Nanobody variants against an Sm domain-containing protein

The target was an Sm domain-containing protein from the TACK group.

Target sequence: MESNRRPLKSLLKNLNNVVQVKLKNDLEYKGRMVQCDSYMNLIMDHATEHRGGELTANYGYIFVRGNNILYITVPNA

Starting nanobody, numbered sequentially along the chain: QVQLQESGGGLVQPGGSLRLSCAASGFTLSNYNMSWVRQAPGEGREWVSTIFGRDGSIYYADSVEGRFTIARDNVKNTLYLLMDSLKSDDTAVYYCARDLLNGTVIVIHYWGQGTQVTVSS

Here is the predicted structure of the unmutated complex.
């Protein structure tokens, strides 16, 4: 399973950048990624929740389980 | 009225151990996702560990995995962080935190006042 090394390296380049996280349950989160780990768990700050592109909540500091993530969109690959 | 009160911090030498406690009131601790978050002087917050209320799953930050243990005592409604093999990098104010909702994403919303841990020789 070699793909985990490439996504983690790209993810680490984006610490403290705004990222978008799509979950398997159709929710999206946008915010500053302040922490990640080797299991792809994320901490985001200033995080907003979106469904179908519409803002549904403004949460702040959130923990996202890596196994719930469908994909992550980052500004720097 | 959700309230969280941390205790058990102190000064310890490198390699030492501490047990932090977080007394919870206004809610049943085991029904919510609970976290420890720390903040060193002049730095942002660093997530340390989470225990999920629903399934009891436990996660640790890579920096503490194998050294720290999160636990809860449902009778005392108290969350613990057992810290072993402490290093100077572990020096921080440690906060106990509760999820806003028991949802898919943990919104770390309710915070205690913190307890200071200082690791120095």
């Amino acid at each position: 399973m070699e793909s985990n090394r490439r996504p983690l390296k790209s993810l680490l380049k984006n610490l403290n950048n705004v990222v978008q996280v799509k979950l398997k349950n159709d929710l999206e989160y946008k915010g500053r990624m302040v922490q990640c780990d080797s299991y792809m768990n994320l901490i985001m700050d200033h995080a907003t929740e979106h469904r179908g592109g519409e803002l549904t909540a403004n949460y702040g500091y959130i923990f996202v389980r890596g196994n719930n993530i469908l994909y992550i969109t980052v500004p720097n690959a | 009225q959700v309230q969280l009160q941390e205790s058990g911090g102190g000064l310890v030498q490198p390699g030492g151990s501490l047990r932090l406690s977080c007394a919870a009131s206004g809610f049943t601790l085991s029904n919510y996702n609970m976290s420890w978050v720390r903040q060193a002087p002049g730095e942002g917050r660093e997530w340390v560990s989470t225990i999920f209320g629903r399934d009891g799953s436990i996660y640790y930050a890579d920096s503490v995995e194998g050294r720290f243990t999160i636990a809860r005592d449902n009778v005392k409604n108290t969350l613990y962080l057992l810290m072993d093999s402490l290093k100077s990098d572990d020096t921080a104010v440690y906060y106990c935190a509760r999820d806003l909702l028991n949802g898919t994403v943990i919104v770390i919303h309710y915070w205690g006042q913190g307890t200071q841990v200082t690791v120095s020789s």

All structures and outcomes here were computed, so each verdict reflects a predicted interface and not a measurement.

The first trial made the change V107L in the nanobody's CDR3, and it scored below the starting design. V107 had rested against the target's Y59 and I62. With leucine, the complex could not be modelled reliably, leaving no new contacts to explain the drop. The starting design remained the template, the best design so far and the basis for the next change.

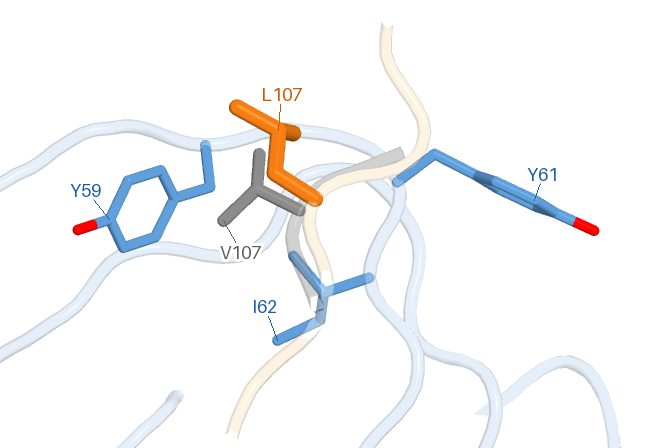
V107L beside target Y59, Y61 and I62, with the old side chain in gray, the new one in orange and target residues in blue. The close-ups each come from a single predicted structure, whose polar contacts are dashed; the discussion ignores those that don't recur across predictions.

Trial 2, Y59D in CDR2, was expected to reduce affinity. The binder's tyrosine had lain against target N41 and F63 and formed a hydrogen bond with target R65. The aspartate variant had no dependable pose, but such a short, charged side chain was probably a poor substitute for the ring.

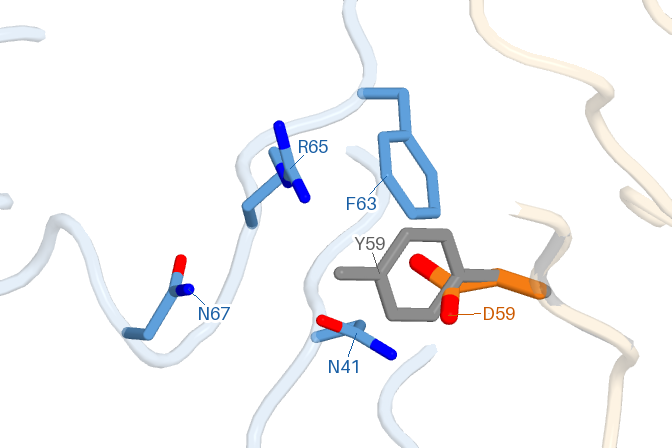
Binder change Y59D, overlaid on the template's pose, with target N41, F63, R65 and N67.

Trial 3 tried Y59F at the same binder position, and the modelled interface improved. Phenylalanine kept the contacts with target N41 and F63 and, lacking the hydroxyl, packed against R65 instead of hydrogen bonding to it. Elsewhere, binder S57 gained a hydrogen bond to target R65, and binder L101 settled against target Y59. The ring appeared to be the useful part of the tyrosine. Y59F entered the template.

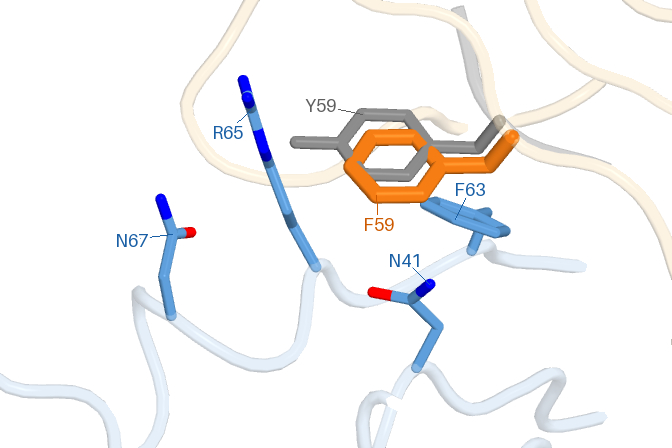
Binder change Y59F with target N41, F63, R65 and N67.

In trial 4, I106V in CDR3 was expected to enhance affinity greatly. Both residues leaned on target F63 and shared a backbone-to-backbone hydrogen bond with it, the kind that joins neighbouring strands. Binder W47 lost its packing against target Q35, and binder S57 its bond to target R65. These contacts did not explain the gain, though valine, one carbon smaller, may have fitted more easily against the target strand. I106V was carried forward.

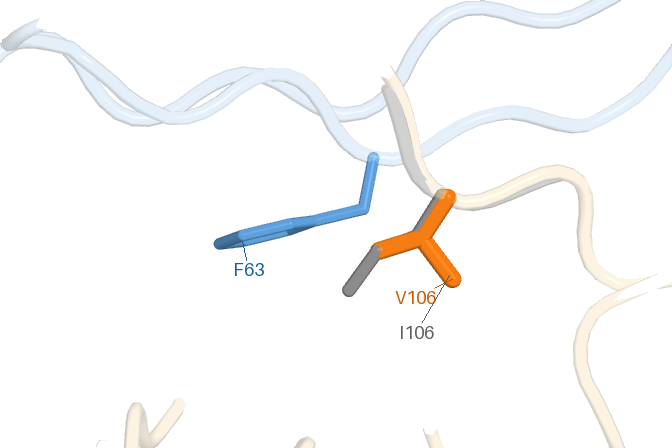
I106V next to target F63.

With V105W in CDR3, trial 5 scored far below the template. The valine had nestled among target Y29, I62 and V64, whereas the tryptophan variant could not be placed with confidence. Its double ring was probably too bulky for that hydrophobic patch.

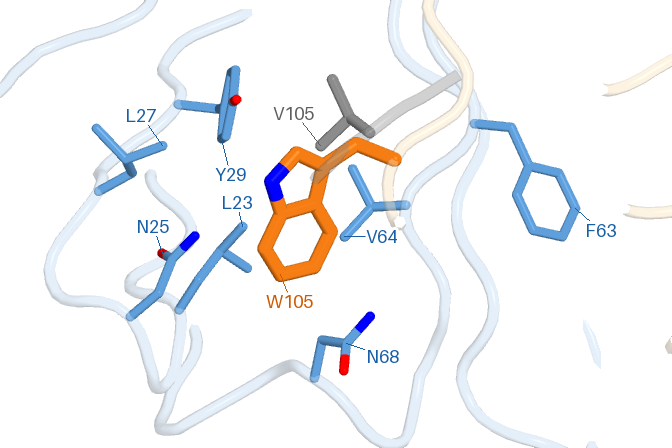
V105W among target residues including L23, Y29, F63 and V64.

Trial 6 combined F52Q in CDR2 with L101F in CDR3 and was predicted to destabilize the complex substantially. Binder F52 had packed against target F63 and R65, while glutamine offered only a hydrogen bond to R65. Binder F101 hardly reached target Y59, where the leucine had rested, although binder T104 picked up a contact with target N68. Lost packing was a plausible cause, but the trial could not separate the two changes.

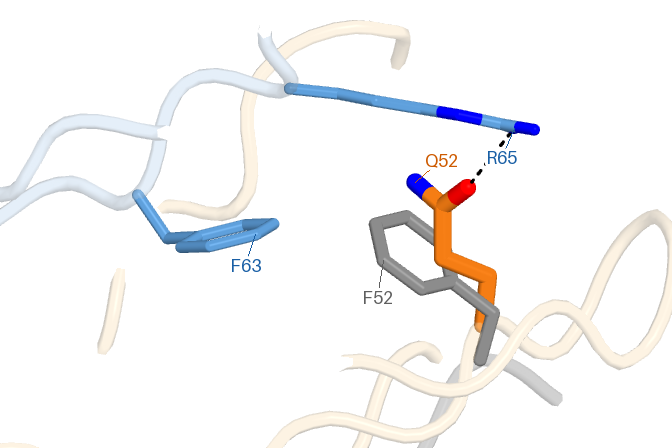
F52Q with target F63 and R65.

The modelled interface deteriorated with V105L in trial 7. Leucine retained the valine's contacts with target Y29, I62 and V64 and also reached target Y59. Touching more of the target did not amount to a better fit. Taken with the tryptophan result, this suggested a site with little room beyond a valine.

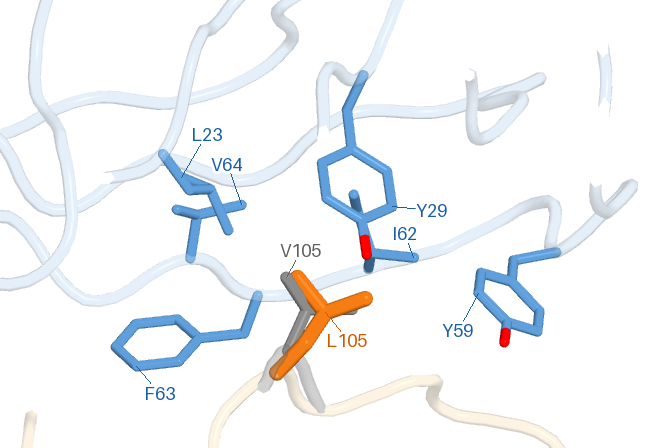
V105L among target residues including Y29, Y59, I62 and V64.

Trial 8 paired V106Y with V107W in CDR3, a combination expected to hurt considerably. Binder Y106 preserved the backbone bond and packing with target F63 and extended to R65, while binder W107 held on to target Y59 but lost I62. Binder W47, F59 and T104 gained contacts with target Q35, Y39 and N68, respectively, and binder D62 no longer sat near the like-charged target D37. Two large rings may have shifted the nanobody's seating, though neither could be blamed alone.

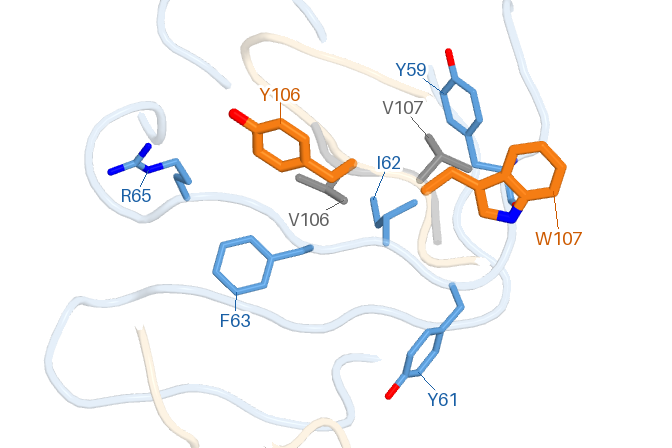
V106Y and V107W with target Y59, Y61, I62, F63 and R65.

T104L, the CDR3 change in trial 9, scored about level with the template. Threonine's hydrogen bond to target N25 gave way to leucine packing against N68, in a target helix. One modest contact seemed to replace another, and the template kept T104.

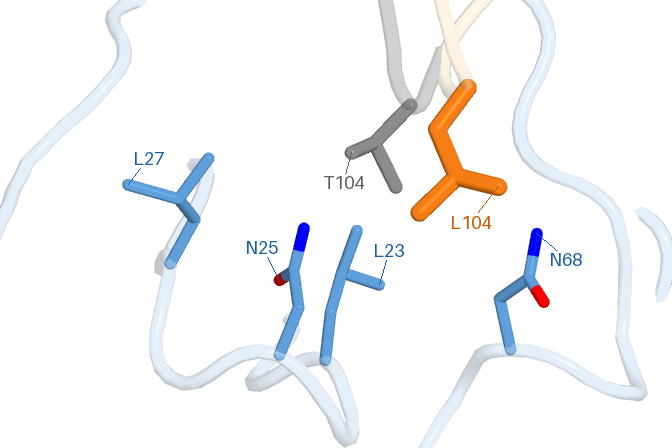
T104L near target L23, N25, L27 and N68.

Trial 10 introduced F59D into the binder and was expected to reduce affinity sharply. The phenylalanine had covered target N41, F63 and R65, and aspartate again yielded no trustworthy model of the complex. A negative charge might look attractive beside an arginine, but both aspartate trials suggested that this position needed the broad surface of a ring.

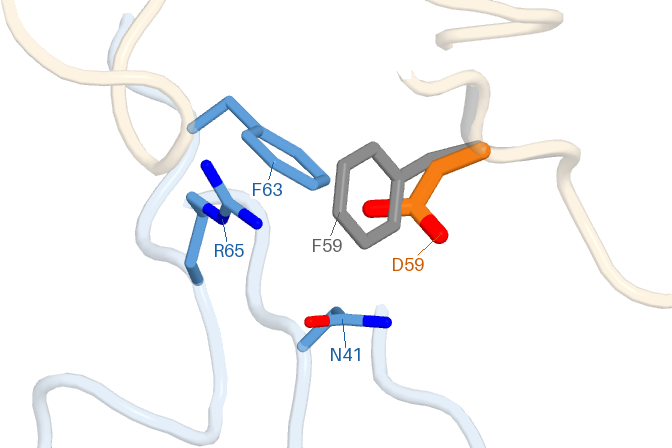
F59D, overlaid on the template's pose, with target N41, F63 and R65.

In trial 11, S57T in CDR2 left the modelled interface essentially unchanged. Serine and threonine each only grazed target R65, so the extra methyl group presumably had little to act on. The change was not kept.

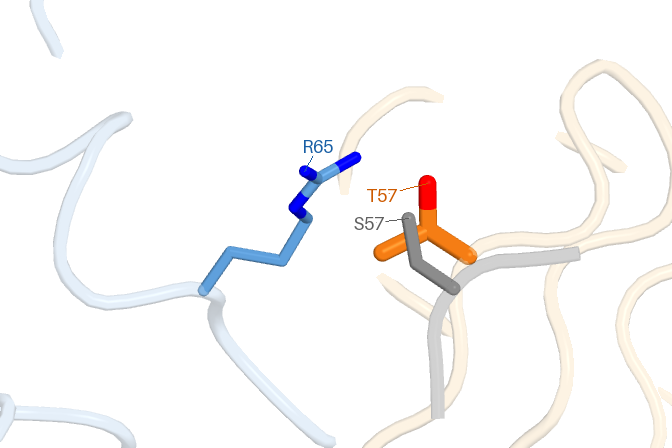
S57T beside target R65.

Trial 12 tested T104N, which was expected neither to help nor to hurt. Asparagine gave up the hydrogen bond to target N25 and merely brushed N25, R65 and N68, while binder S57 regained its bond to target R65. Like the leucine result, this suggested that the threonine's bond was dispensable. The template stayed as it was.

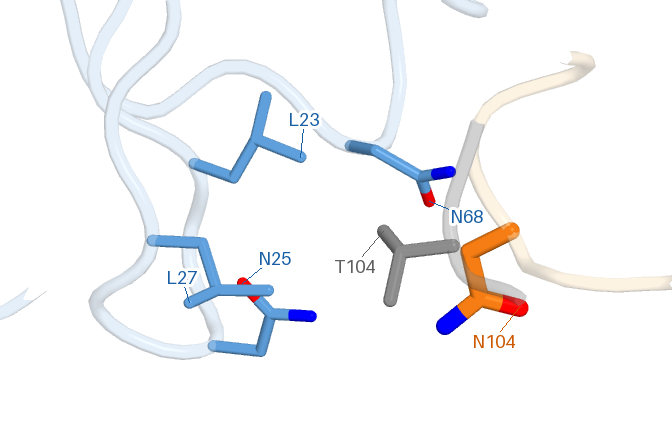
T104N near target L23, N25, L27 and N68.

Trial 13 applied V107L to the template now carrying Y59F and I106V, and the modelled interface deteriorated markedly. Leucine touched target Y59 and I62 just as valine had, and binder S57 gained a hydrogen bond to target R65, so the contacts gave no clear reason. Valine branches close to the backbone and favors an extended strand, which may have suited this stretch of CDR3.

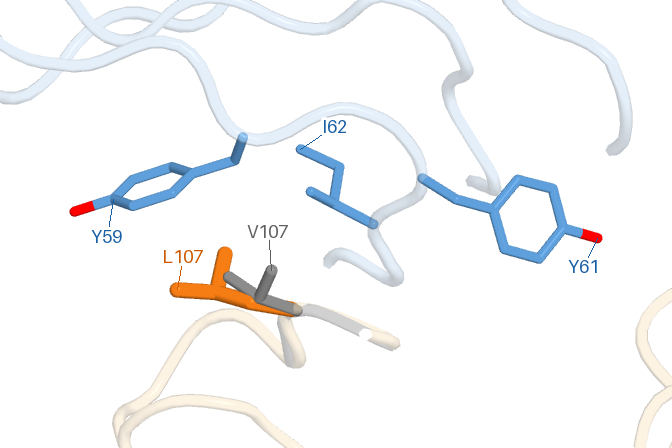
V107L with target Y59, Y61 and I62.

V107Y, in trial 14, was predicted to destabilize the complex. Tyrosine maintained the packing with target Y59 and I62, added packing with Y29, and formed hydrogen bonds to Y29 and E49. Binder S57 also bonded to target R65. The new polar contacts may not have repaid the cost of displacing water and accommodating a ring, and valine remained in the template.

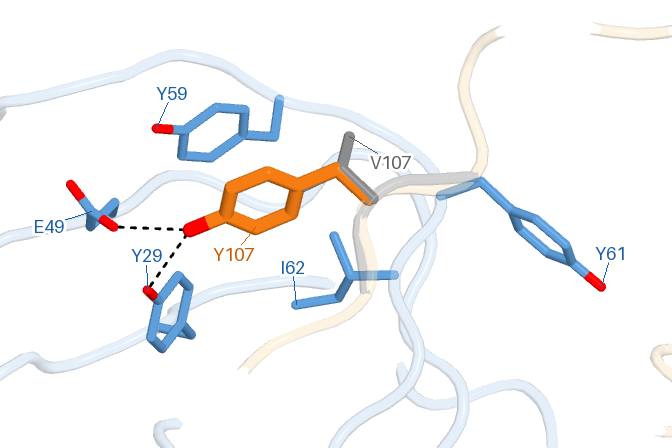
V107Y with target Y29, E49, Y59, Y61 and I62.

Trial 15 brought together L101N and I108F in CDR3, and the pair scored above the template. Binder N101 made only glancing contact with target Y59, where leucine had packed. Binder F108 kept the isoleucine's backbone bond and packing with target Y61 while spreading onto I43, I62 and F63, and binder T104 gained a contact with target L27. The wider hydrophobic coverage offered a possible explanation, but neither change was tested alone. Both joined the template.

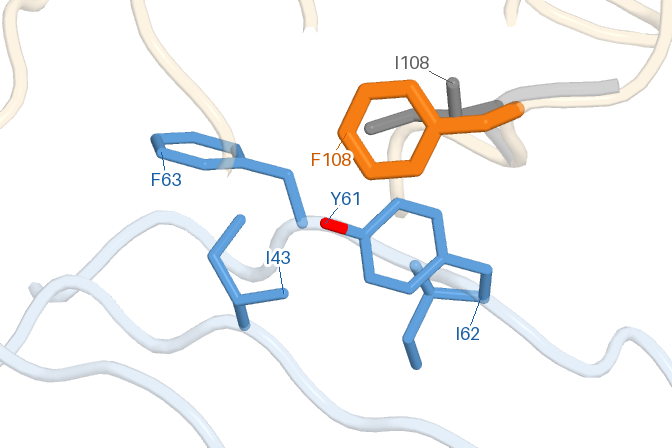
I108F with target I43, Y61, I62 and F63.

In trial 16, V105G was expected to hurt badly. Without a side chain, the position lost its packing against target Y29, I62 and V64 and scarcely met F63. Neighbouring binder T104 also lost its contacts with target N25 and L27, although binder S57 gained a bond to target R65. Glycine probably left the patch unfilled and loosened the loop.

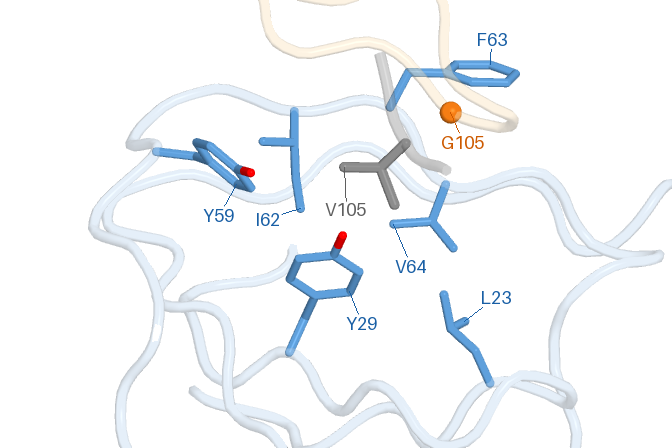
V105G among target residues including Y29, I62, F63 and V64.

Trial 17, D55Q in CDR2, made no appreciable difference to predicted affinity. The aspartate had formed a salt bridge with target R65, while glutamine found no lasting partner on the target. That bridge may have been worth little, as is common when water competes for the charges. D55 was retained.

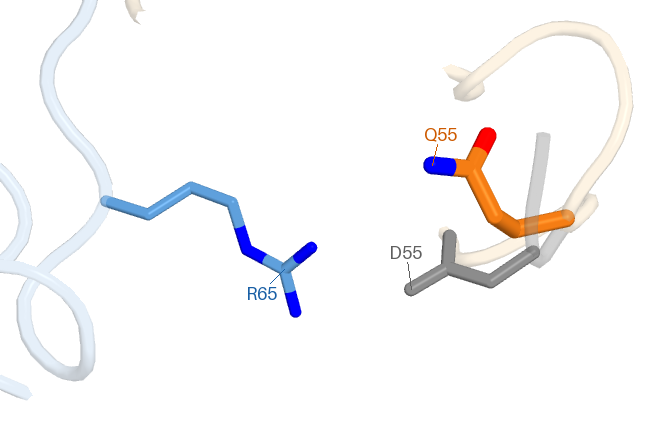
D55Q beside target R65.

The best design overall carried Y59F, L101N, I106V and I108F. It scored far above the starting nanobody, and its interface was predicted with confidence.

Final sequence: QVQLQESGGGLVQPGGSLRLSCAASGFTLSNYNMSWVRQAPGEGREWVSTIFGRDGSIFYADSVEGRFTIARDNVKNTLYLLMDSLKSDDTAVYYCARDLNNGTVVVFHYWGQGTQVTVSS

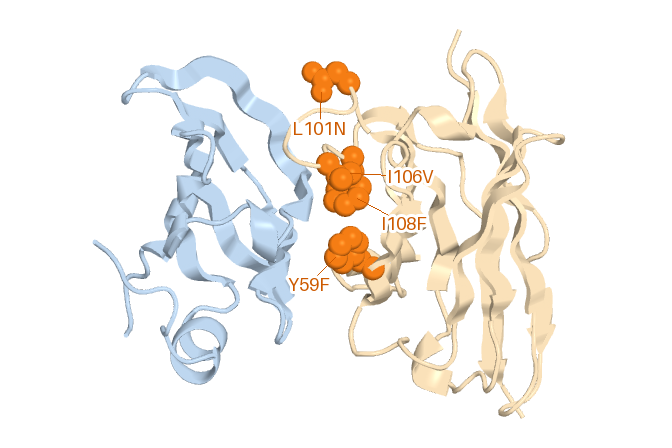
The whole final complex, with the target in pale blue, the binder in pale orange and side chains that differ from the start as orange spheres.

Against this target, the predictions favored a CDR3 that ran alongside the strand containing Y61 and F63, with backbone hydrogen bonds from binder positions 108 and 106, respectively. Compact valines did best at binder positions 105, 106 and 107. Position 105 filled the patch formed by target Y29, I62 and V64, where both larger side chains and glycine scored lower. Valine was strongly preferred to isoleucine at 106, and it outscored leucine and tyrosine at 107. There was room for phenylalanine at binder position 108, favored in combination with N101.

In CDR2, the predictions favored aromatic packing over target F63 and R65, with phenylalanine at binder position 59 and, on the weaker evidence of a paired change, at 52. Binder framework residues V37, R45, W47 and W111 also met the target, around Y61, D45, I43 and F63, but were never varied. Binder positions 55, 57 and 104 tolerated the changes tried. The changes to avoid, by these predictions, were aspartate at binder position 59, removal of the side chain at 105, and extra bulk from 105 to 107, even when it brought additional contacts.